The target is a DUF2262 domain-containing protein from Bacillota.

Target sequence: MTLEPYMAEVANNCYRLLEYIGDSQSDSRLEELIAEYLKPVVIKDLIGEFILNRAYSWFEGSIDFNGNKVSIMLDSNKNEKLPPKSFSYLKKFVEDIENRDYKIRKFIVKELWETAKDWIESEREADDLTEEYFYNSLYLGELSISEVGDMTLYYGDKEDIFAGHAIEINVRKNGEIDGATLVG

Starting nanobody, numbered sequentially along its chain: QVQLVETGGGLVQPGGSLRLSCTASGFDIGDHATNWVRQAPGKGLEWLSGINGIEGRTYYADSVKGRFTISRDNAKNTLYLQMNSLQPDDTAVYFCAKGRSFGGFPWRVPGYLAYWGQGTQVTVSS

Modelled complex:
Amino acid sequence: MTLEPYMAEVANNCYRLLEYIGDSQSDSRLEELIAEYLKPVVIKDLIGEFILNRAYSWFEGSIDFNGNKVSIMLDSNKNEKLPPKSFSYLKKFVEDIENRDYKIRKFIVKELWETAKDWIESEREADDLTEEYFYNSLYLGELSISEVGDMTLYYGDKEDIFAGHAIEINVRKNGEIDGATLVG
Amino acid sequence: QVQLVETGGGLVQPGGSLRLSCTASGFDIGDHATNWVRQAPGKGLEWLSGINGIEGRTYYADSVKGRFTISRDNAKNTLYLQMNSLQPDDTAVYFCAKGRSFGGFPWRVPGYLAYWGQGTQVTVSS
Repeated sequence: MTLEPYMAEVANNCYRLLEYIGDSQSDSRLEELIAEYLKPVVIKDLIGEFILNRAYSWFEGSIDFNGNKVSIMLDSNKNEKLPPKSFSYLKKFVEDIENRDYKIRKFIVKELWETAKDWIESEREADDLTEEYFYNSLYLGELSISEVGDMTLYYGDKEDIFAGHAIEINVRKNGEIDGATLVG
Repeated sequence: QVQLVETGGGLVQPGGSLRLSCTASGFDIGDHATNWVRQAPGKGLEWLSGINGIEGRTYYADSVKGRFTISRDNAKNTLYLQMNSLQPDDTAVYFCAKGRSFGGFPWRVPGYLAYWGQGTQVTVSS
């Protein structure tokens, strides 16, 4: 079995529940428990709708930014109270998203410009590759936010410089960028 | 609920071909990057190929480039892997898998893949 550990845990819990209820009324009670467990837990807001994925214990949704759909994952809290702190951090990020994106893309160029040149030279004839070209190719694709406000962002490049690999950016709650690495 | 179900595995002679299918539910395959990964006996997971979400660009590991072709049929919500020129070292369990989110990263490192099918066995032997 190669399932993620918590997906396996969810399946095991459902199986154990079936074993617990195994008398003549067990199907009806099990159906009620399953229905209650599967009720959507949703954050609805002006910036978007975010739905709890109970298997992974995070809220999933998206926002639009610069013509791209940005995927959002928000860690849930222990008590599953709404809204989680991760959502509050998302709102602050969205309020400043253009400035945050600018700073992160500048950081990516600073850290990965030499790598971008190496990948292009090894894969195809030289284009008019410049730092500005690289900067403009970058886009925010995915954002994950913890309950303490740390963020992991994944950037892509529209010119496919990195052949479908993502650029992982870790940002502390205070906005400090911890690094940029090519992943995927 | 995201589900991925692989079919089409089996026994084939060296030099033969197989086409694997992966039927997706709970998401539109045309909006998400999806991937083929295999695990040979006693070995780790090996990413083989991916197709990105919206643009449909395809990517291949060097070990299968030229022999395997990834494709999808969005109307059937199904991902395919056409495998040609199969050899005994292609023997493995083959999985389809996707990352956590919408869009575009095929995620070549299996640790970034969140949703997996049960796998289908491919055996290449005389």

All structures and binding effects described here are predicted by computation, and none is a laboratory measurement.

The first round makes the substitution p.Arg108Gly in the binder's CDR3 loop, with a large predicted loss. Arg108 hydrogen-bonds to target His165 and the backbone of Ala163, and lies against His165 and Gly184. The variant cannot be placed reliably on the target, plausibly because glycine both removes the side chain and loosens the loop. The starting nanobody remains the working design.

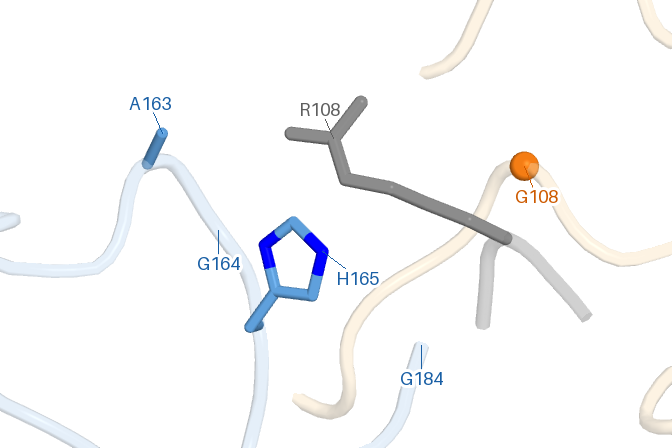
The site of p.Arg108Gly, with the old side chain in gray, the new residue in orange, and target Ala163, Gly164, His165 and Gly184 in blue. Here and below, any dashes link polar atoms that lie close in one sampled model; some don't hold up in repeat predictions, and the text doesn't count them.

Also in CDR3, p.Tyr112Leu is inferior by the score and is set aside. Tyr112 only grazes target Tyr154, Glu168 and Val183, yet with leucine the binding mode becomes uncertain. A shorter, branched side chain may reach this patch poorly, though such light contacts explain little.

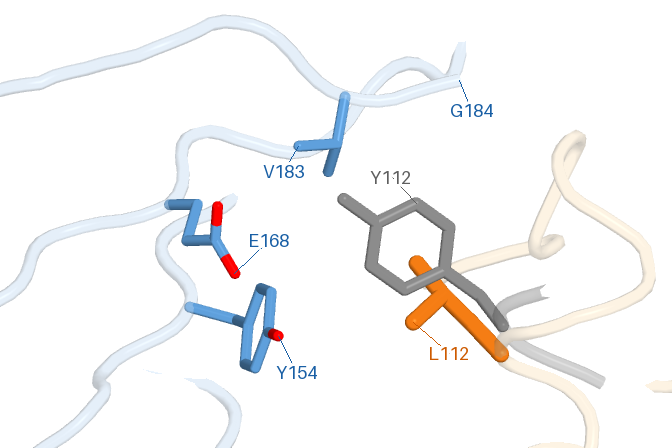
Binder p.Tyr112Leu beside target Tyr154, Glu168, Val183 and Gly184.

Combining p.Gly99Ala, p.Phe105Pro and p.Trp107Gly in CDR3 brings a large predicted loss. Binder Gly99 has no persistent contact, but Phe105 covers target Gly141, Glu142, Tyr154, Tyr155, Gly156 and Ala166, while Trp107 meets target Tyr154 and Gly184. No dependable complex emerges. Glycine-rich surfaces expose backbone on which flat rings can rest, so removing the aromatics is a likely cause, although the round does not separate the substitutions.

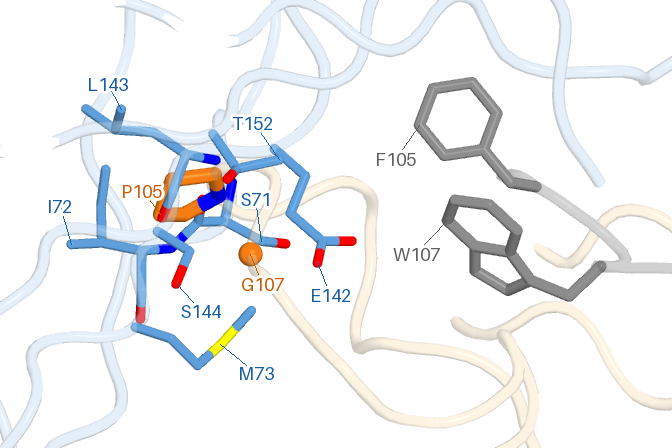
The variant with p.Phe105Pro and p.Trp107Gly laid onto the earlier design's pose, near target Ser71, Met73, Glu142 and Ser144.

The single CDR3 substitution p.Ser101Gly gives a predicted gain and enters the working design. Serine rests against target Met73, whereas glycine only brushes target Ser71, and the neighbouring binder Phe102 acquires packing against target Ser62. Removing the side chain may let the loop settle in a way that seats the adjacent ring better.

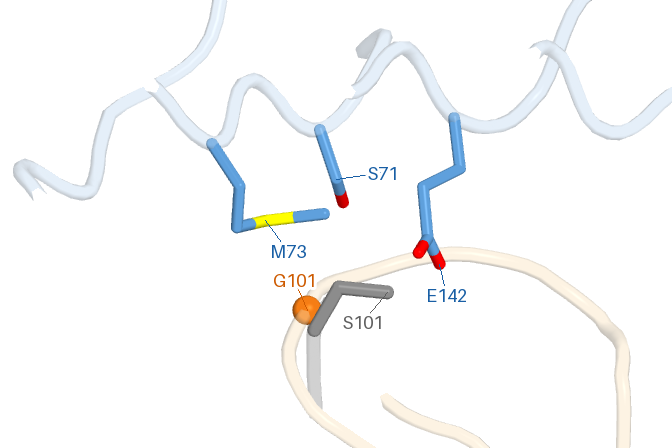
Binder p.Ser101Gly with target Ser71, Met73 and Glu142.

With p.Phe102Tyr and p.Tyr112Met, the score is essentially unchanged, and neither is adopted. Tyr102 keeps the backbone hydrogen bond to target Ser71 and the packing on Lys69, but no longer packs against Ser62 or Ser71. Met112 sits more firmly on target Tyr154 than tyrosine does, while binder Trp107 loses its packing against target Gly184. These changes may offset each other.

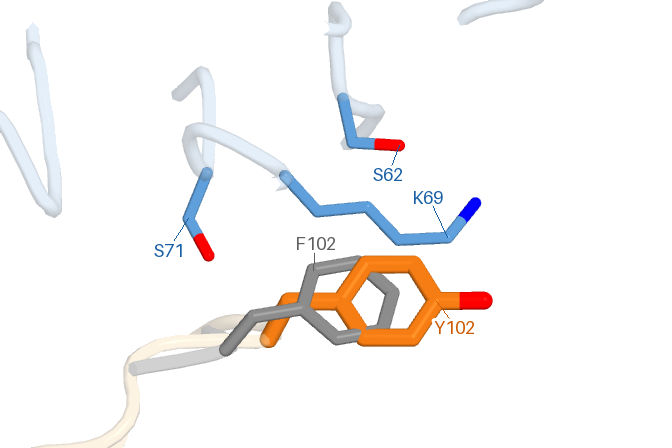
Target Ser62, Lys69 and Ser71 around binder p.Phe102Tyr.

A round pairing p.Tyr59Leu in CDR2 with p.Tyr115Asn in CDR3 is far inferior by the score. Tyr59 hydrogen-bonds to target Asp160 and leans on the loop bearing Asp160, Ala163 and Gly164; Tyr115 hydrogen-bonds to target Asn53 and Glu60. The variant has no well-defined placement. Leucine lacks a hydroxyl and asparagine has less reach, so either could break a polar attachment.

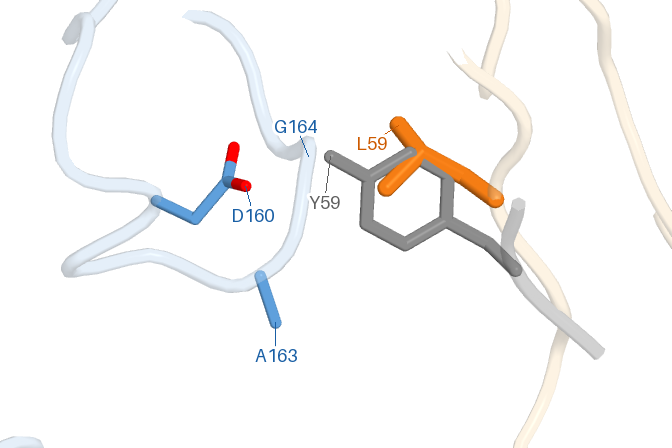
Binder p.Tyr59Leu beside target Asp160, Ala163 and Gly164.

A large predicted loss follows the CDR3 substitutions p.Pro106Tyr, p.Pro110Tyr and p.Leu113Ser. Binder Pro106 merely skims target Gly164, and the other replaced residues make no lasting contact, so lost contacts hardly explain why the variant cannot be positioned with confidence. The prolines, which restrict the backbone, or the leucine may instead support the loop's shape.

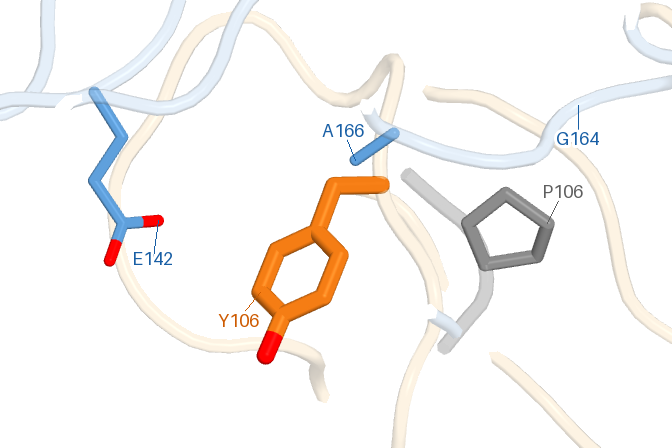
The variant with p.Pro106Tyr superimposed on the earlier design's pose, with target Glu142, Gly164 and Ala166.

The variant carrying p.Phe102Trp and p.Gly111His in CDR3 is inferior by the score. Tryptophan reproduces phenylalanine's packing on target Ser62, Lys69 and Ser71 and its backbone hydrogen bond to Ser71. Binder position 111 has no stable target contact before or after. The contacts therefore leave the result unexplained, though added bulk could strain the loop.

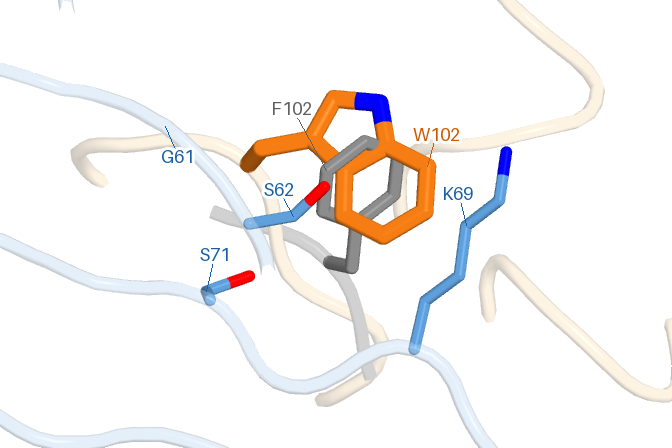
Binder p.Phe102Trp with target Gly61, Ser62, Lys69 and Ser71.

Together, p.Tyr59Phe in CDR2 and p.Val109Leu in CDR3 produce a large predicted loss. Phenylalanine keeps the ring but lacks the hydroxyl that can bond to target Asp160, while leucine enlarges a side chain lying against target Gly184. The modelled complex becomes unreliable. The missing hydrogen bond is a reasonable suspect, but crowding by leucine cannot be excluded.

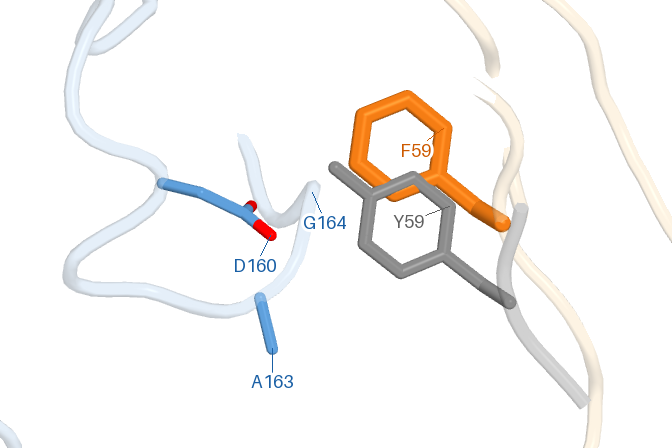
Target Asp160, Ala163 and Gly164 around binder p.Tyr59Phe.

The pair p.Tyr59His and p.Phe102Gln is far inferior by the score, leaving the p.Ser101Gly variant as the working design. No convincing arrangement on the target is found. Histidine can form hydrogen bonds but may be too short to reach target Asp160 as tyrosine does, and glutamine offers no ring to lay across target Ser62, Lys69 and Ser71.

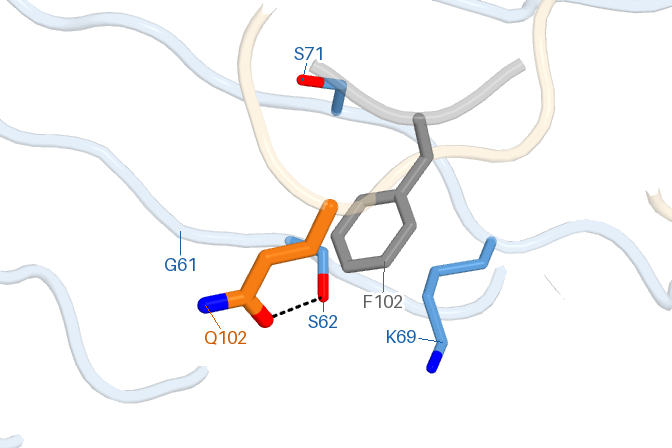
Binder p.Phe102Gln near target Gly61, Ser62, Lys69 and Ser71.

Introducing p.Gly104Tyr, p.Pro106Ile and p.Tyr112Phe into CDR3 yields a predicted gain, and all are carried forward. Where Gly104 only brushes target Tyr139 and Gly164, Tyr104 packs against target Lys69, Tyr139 and Gly141 and hydrogen-bonds to the Lys69 backbone. Binder Ile106 and Phe112 touch the target as lightly as their predecessors. Tyrosine's combination of a broad ring and a polar tip is the most visible explanation, although its contribution is not isolated.

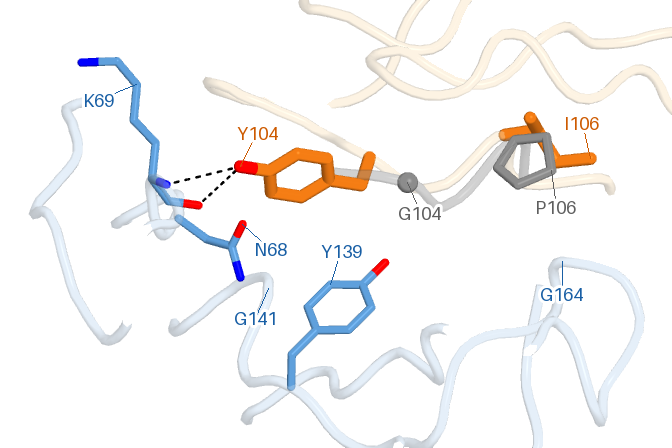
Binder p.Gly104Tyr and p.Pro106Ile with target Asn68, Lys69, Tyr139, Gly141 and Gly164.

The CDR3 substitution p.Arg100Lys comes out about level with the working design, which keeps arginine. Lysine preserves the packing on target Trp58 and Met73 but loses the salt bridge to Glu142. This suggests that the long aliphatic stem shared by both residues matters more here than that particular ion pair.

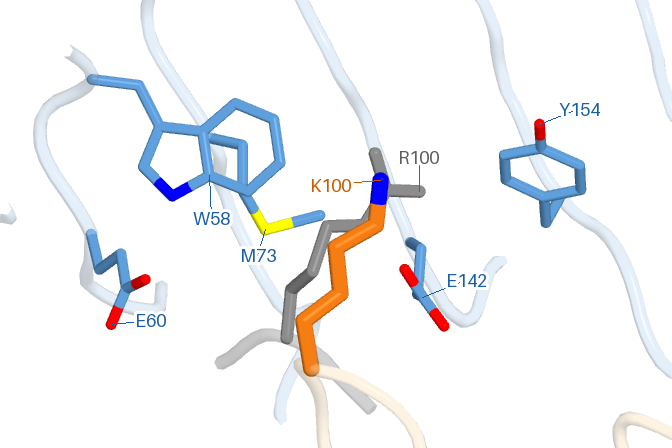
Binder p.Arg100Lys among target Trp58, Glu60, Met73, Glu142 and Tyr154.

A round of p.Tyr59Phe, p.Gly103Glu and p.Tyr104Phe ends in a large predicted loss. The tyrosines hydrogen-bond to target Asp160 and the Lys69 backbone, respectively, and a phenylalanine side chain can do neither. Glutamate adds bulk and charge at a CDR3 position with no regular target contact. Any of these could matter, and the variant's placement is too uncertain to distinguish them.

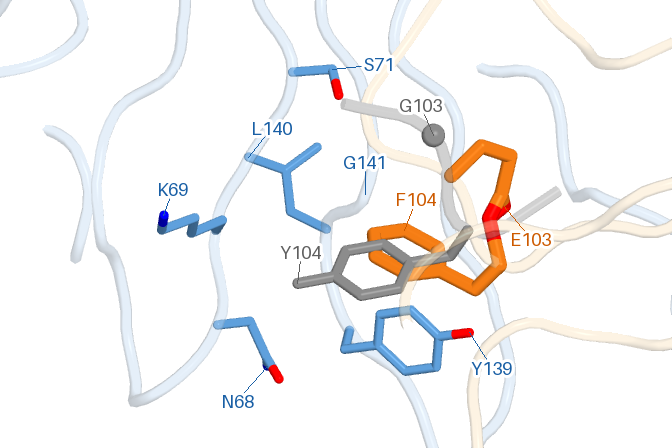
Binder p.Tyr104Phe and p.Gly103Glu near target Lys69, Ser71, Tyr139 and Gly141.

With p.Trp107Tyr, p.Phe112Tyr and p.Ala114Gly, all in CDR3, the design is inferior by the score. Tyr107 retains tryptophan's contacts with target Ala166, Val183 and Gly184 but gives up Tyr154. Gly114 keeps the backbone hydrogen bond to target Tyr56 without alanine's packing. Binder Arg100 also loses target Met73 and its salt bridge to Glu142, and binder Tyr104 loses target Tyr139. New packing by binder Tyr112 on target Val183, and by binder Ile54 and Phe105 on target Tyr139, apparently does not compensate.

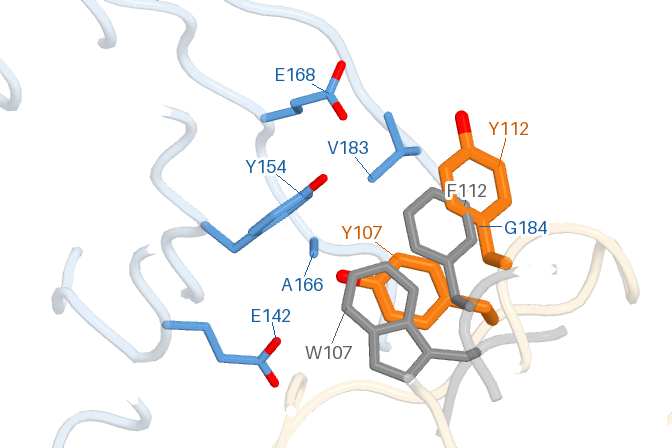
Binder p.Trp107Tyr and p.Phe112Tyr with target Tyr154, Ala166, Val183 and Gly184.

The substitutions p.Phe105Asn and p.Trp107Met cause a large predicted loss. Of phenylalanine's broad footprint, Asn105 keeps only target Ala166, and Met107 just grazes target Ala166 and Gly184. The binder shifts, its Ile106 settling against target Gly164 while its Ala114 loses packing on target Tyr56. Neither replacement packs against target Tyr154, supporting the inference that this surface prefers large, flat side chains.

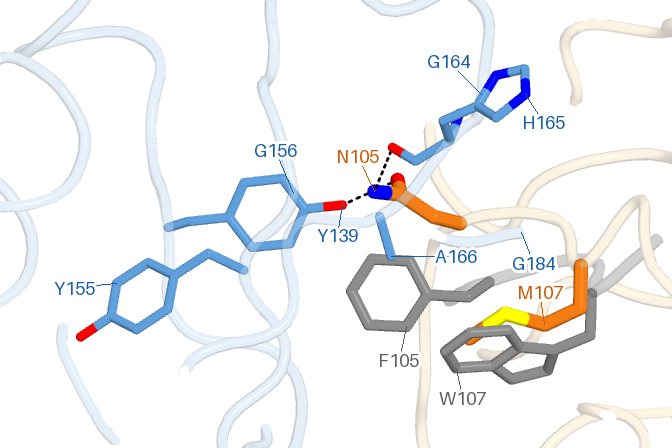
Binder p.Phe105Asn and p.Trp107Met beside target Tyr155, Gly156, Ala166 and Gly184.

The combination of p.Tyr104Ile, p.Phe105Met and p.Ala114Met is inferior by the score and is not kept. Ile104 lacks the hydrogen bond to target Lys69 and makes only glancing contacts. Met105 holds target Gly141, Tyr154 and Ala166 but not Tyr155 or Gly156, while Met114 adds target Trp58. The binder moves and trades other contacts, its Phe102 exchanging target Lys69 for Gly61, for example. Hydrophobic character alone seems an incomplete replacement for the rings.

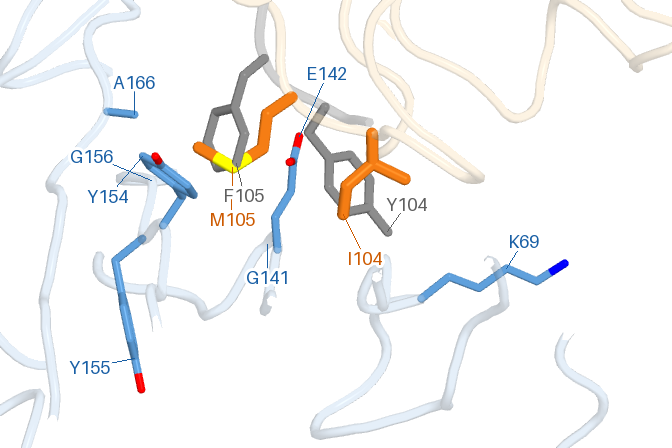
Binder p.Phe105Met and p.Tyr104Ile with target Lys69, Gly141, Tyr154, Tyr155, Gly156 and Ala166.

The variant with p.Val109Asp and p.Phe112Tyr is superior by the score and becomes the working design. Val109 only skims target Gly184, whereas Asp109 forms a backbone-to-backbone hydrogen bond with it. Tyr112 packs against target Tyr154, Val183 and Gly184, where phenylalanine lightly touches just Tyr154 and Val183. Because the new bond uses the main chain, aspartate may act through loop geometry more than charge pairing, though the share of each substitution is unknown.

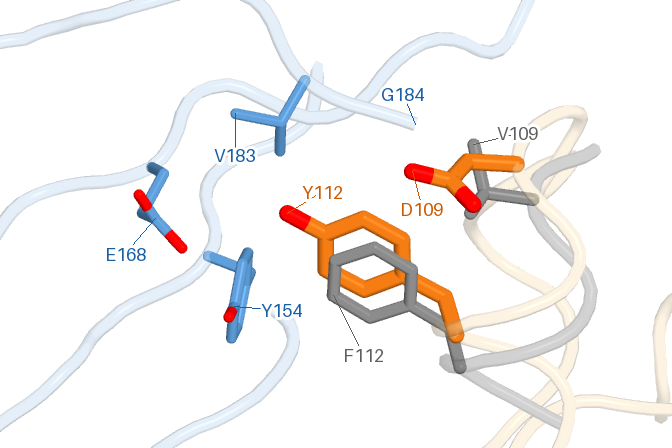
Binder p.Phe112Tyr and p.Val109Asp beside target Tyr154, Glu168, Val183 and Gly184.

This working design is the best of the series, far superior to the start by the score, and its interface is predicted with moderate confidence. It carries p.Ser101Gly, p.Gly104Tyr, p.Pro106Ile and p.Val109Asp, with tyrosine back at position 112.

Final sequence: QVQLVETGGGLVQPGGSLRLSCTASGFDIGDHATNWVRQAPGKGLEWLSGINGIEGRTYYADSVKGRFTISRDNAKNTLYLQMNSLQPDDTAVYFCAKGRGFGYFIWRDPGYLAYWGQGTQVTVSS

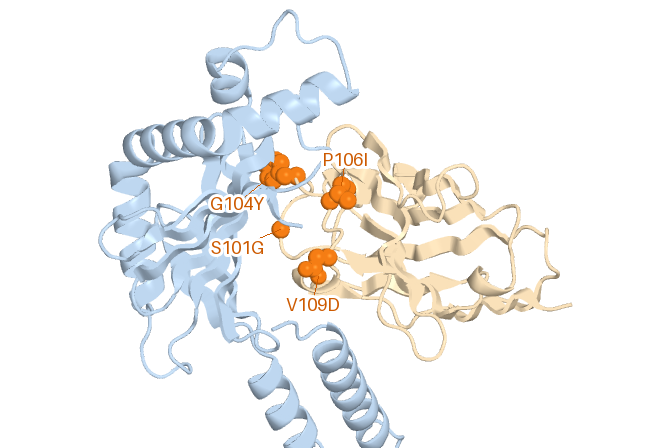
The whole final complex, with the target in pale blue, the binder in pale orange and the side chains that differ from the start as orange spheres.

Against this target, the predictions favor a CDR3 that spreads aromatic rings over the strands and adjoining loops. Binder Phe102 lies on target Ser62, Lys69 and Ser71; Tyr104 on target Lys69, Tyr139 and Gly141; Phe105 on the target surface around Gly141, Gly156 and Ala166; and Trp107 and Tyr112 on target Tyr154 and Gly184. Glycine is preferred to serine at binder position 101, while Ile106 and Asp109, each tested only alongside other substitutions, make main-chain hydrogen bonds to target Gly164 and Gly184.

Around these rings, the predictions favor polar groups with reach: binder Arg57 and Tyr59 at target Asp160, Arg108 at target Ala163 and His165, and Tyr115 at target Asn53 and Glu60. Binder position 100 accepts arginine or lysine against target Trp58 and Met73, and Ala114 supplies packing and a backbone bond to target Tyr56. The predictions disfavor glycine at binder position 108 and leucine at 112. On the less direct evidence of combined substitutions, they also disfavor replacing the binder's Tyr59, even with phenylalanine, or exchanging its rings at 104, 105 and 107 for nonaromatic residues.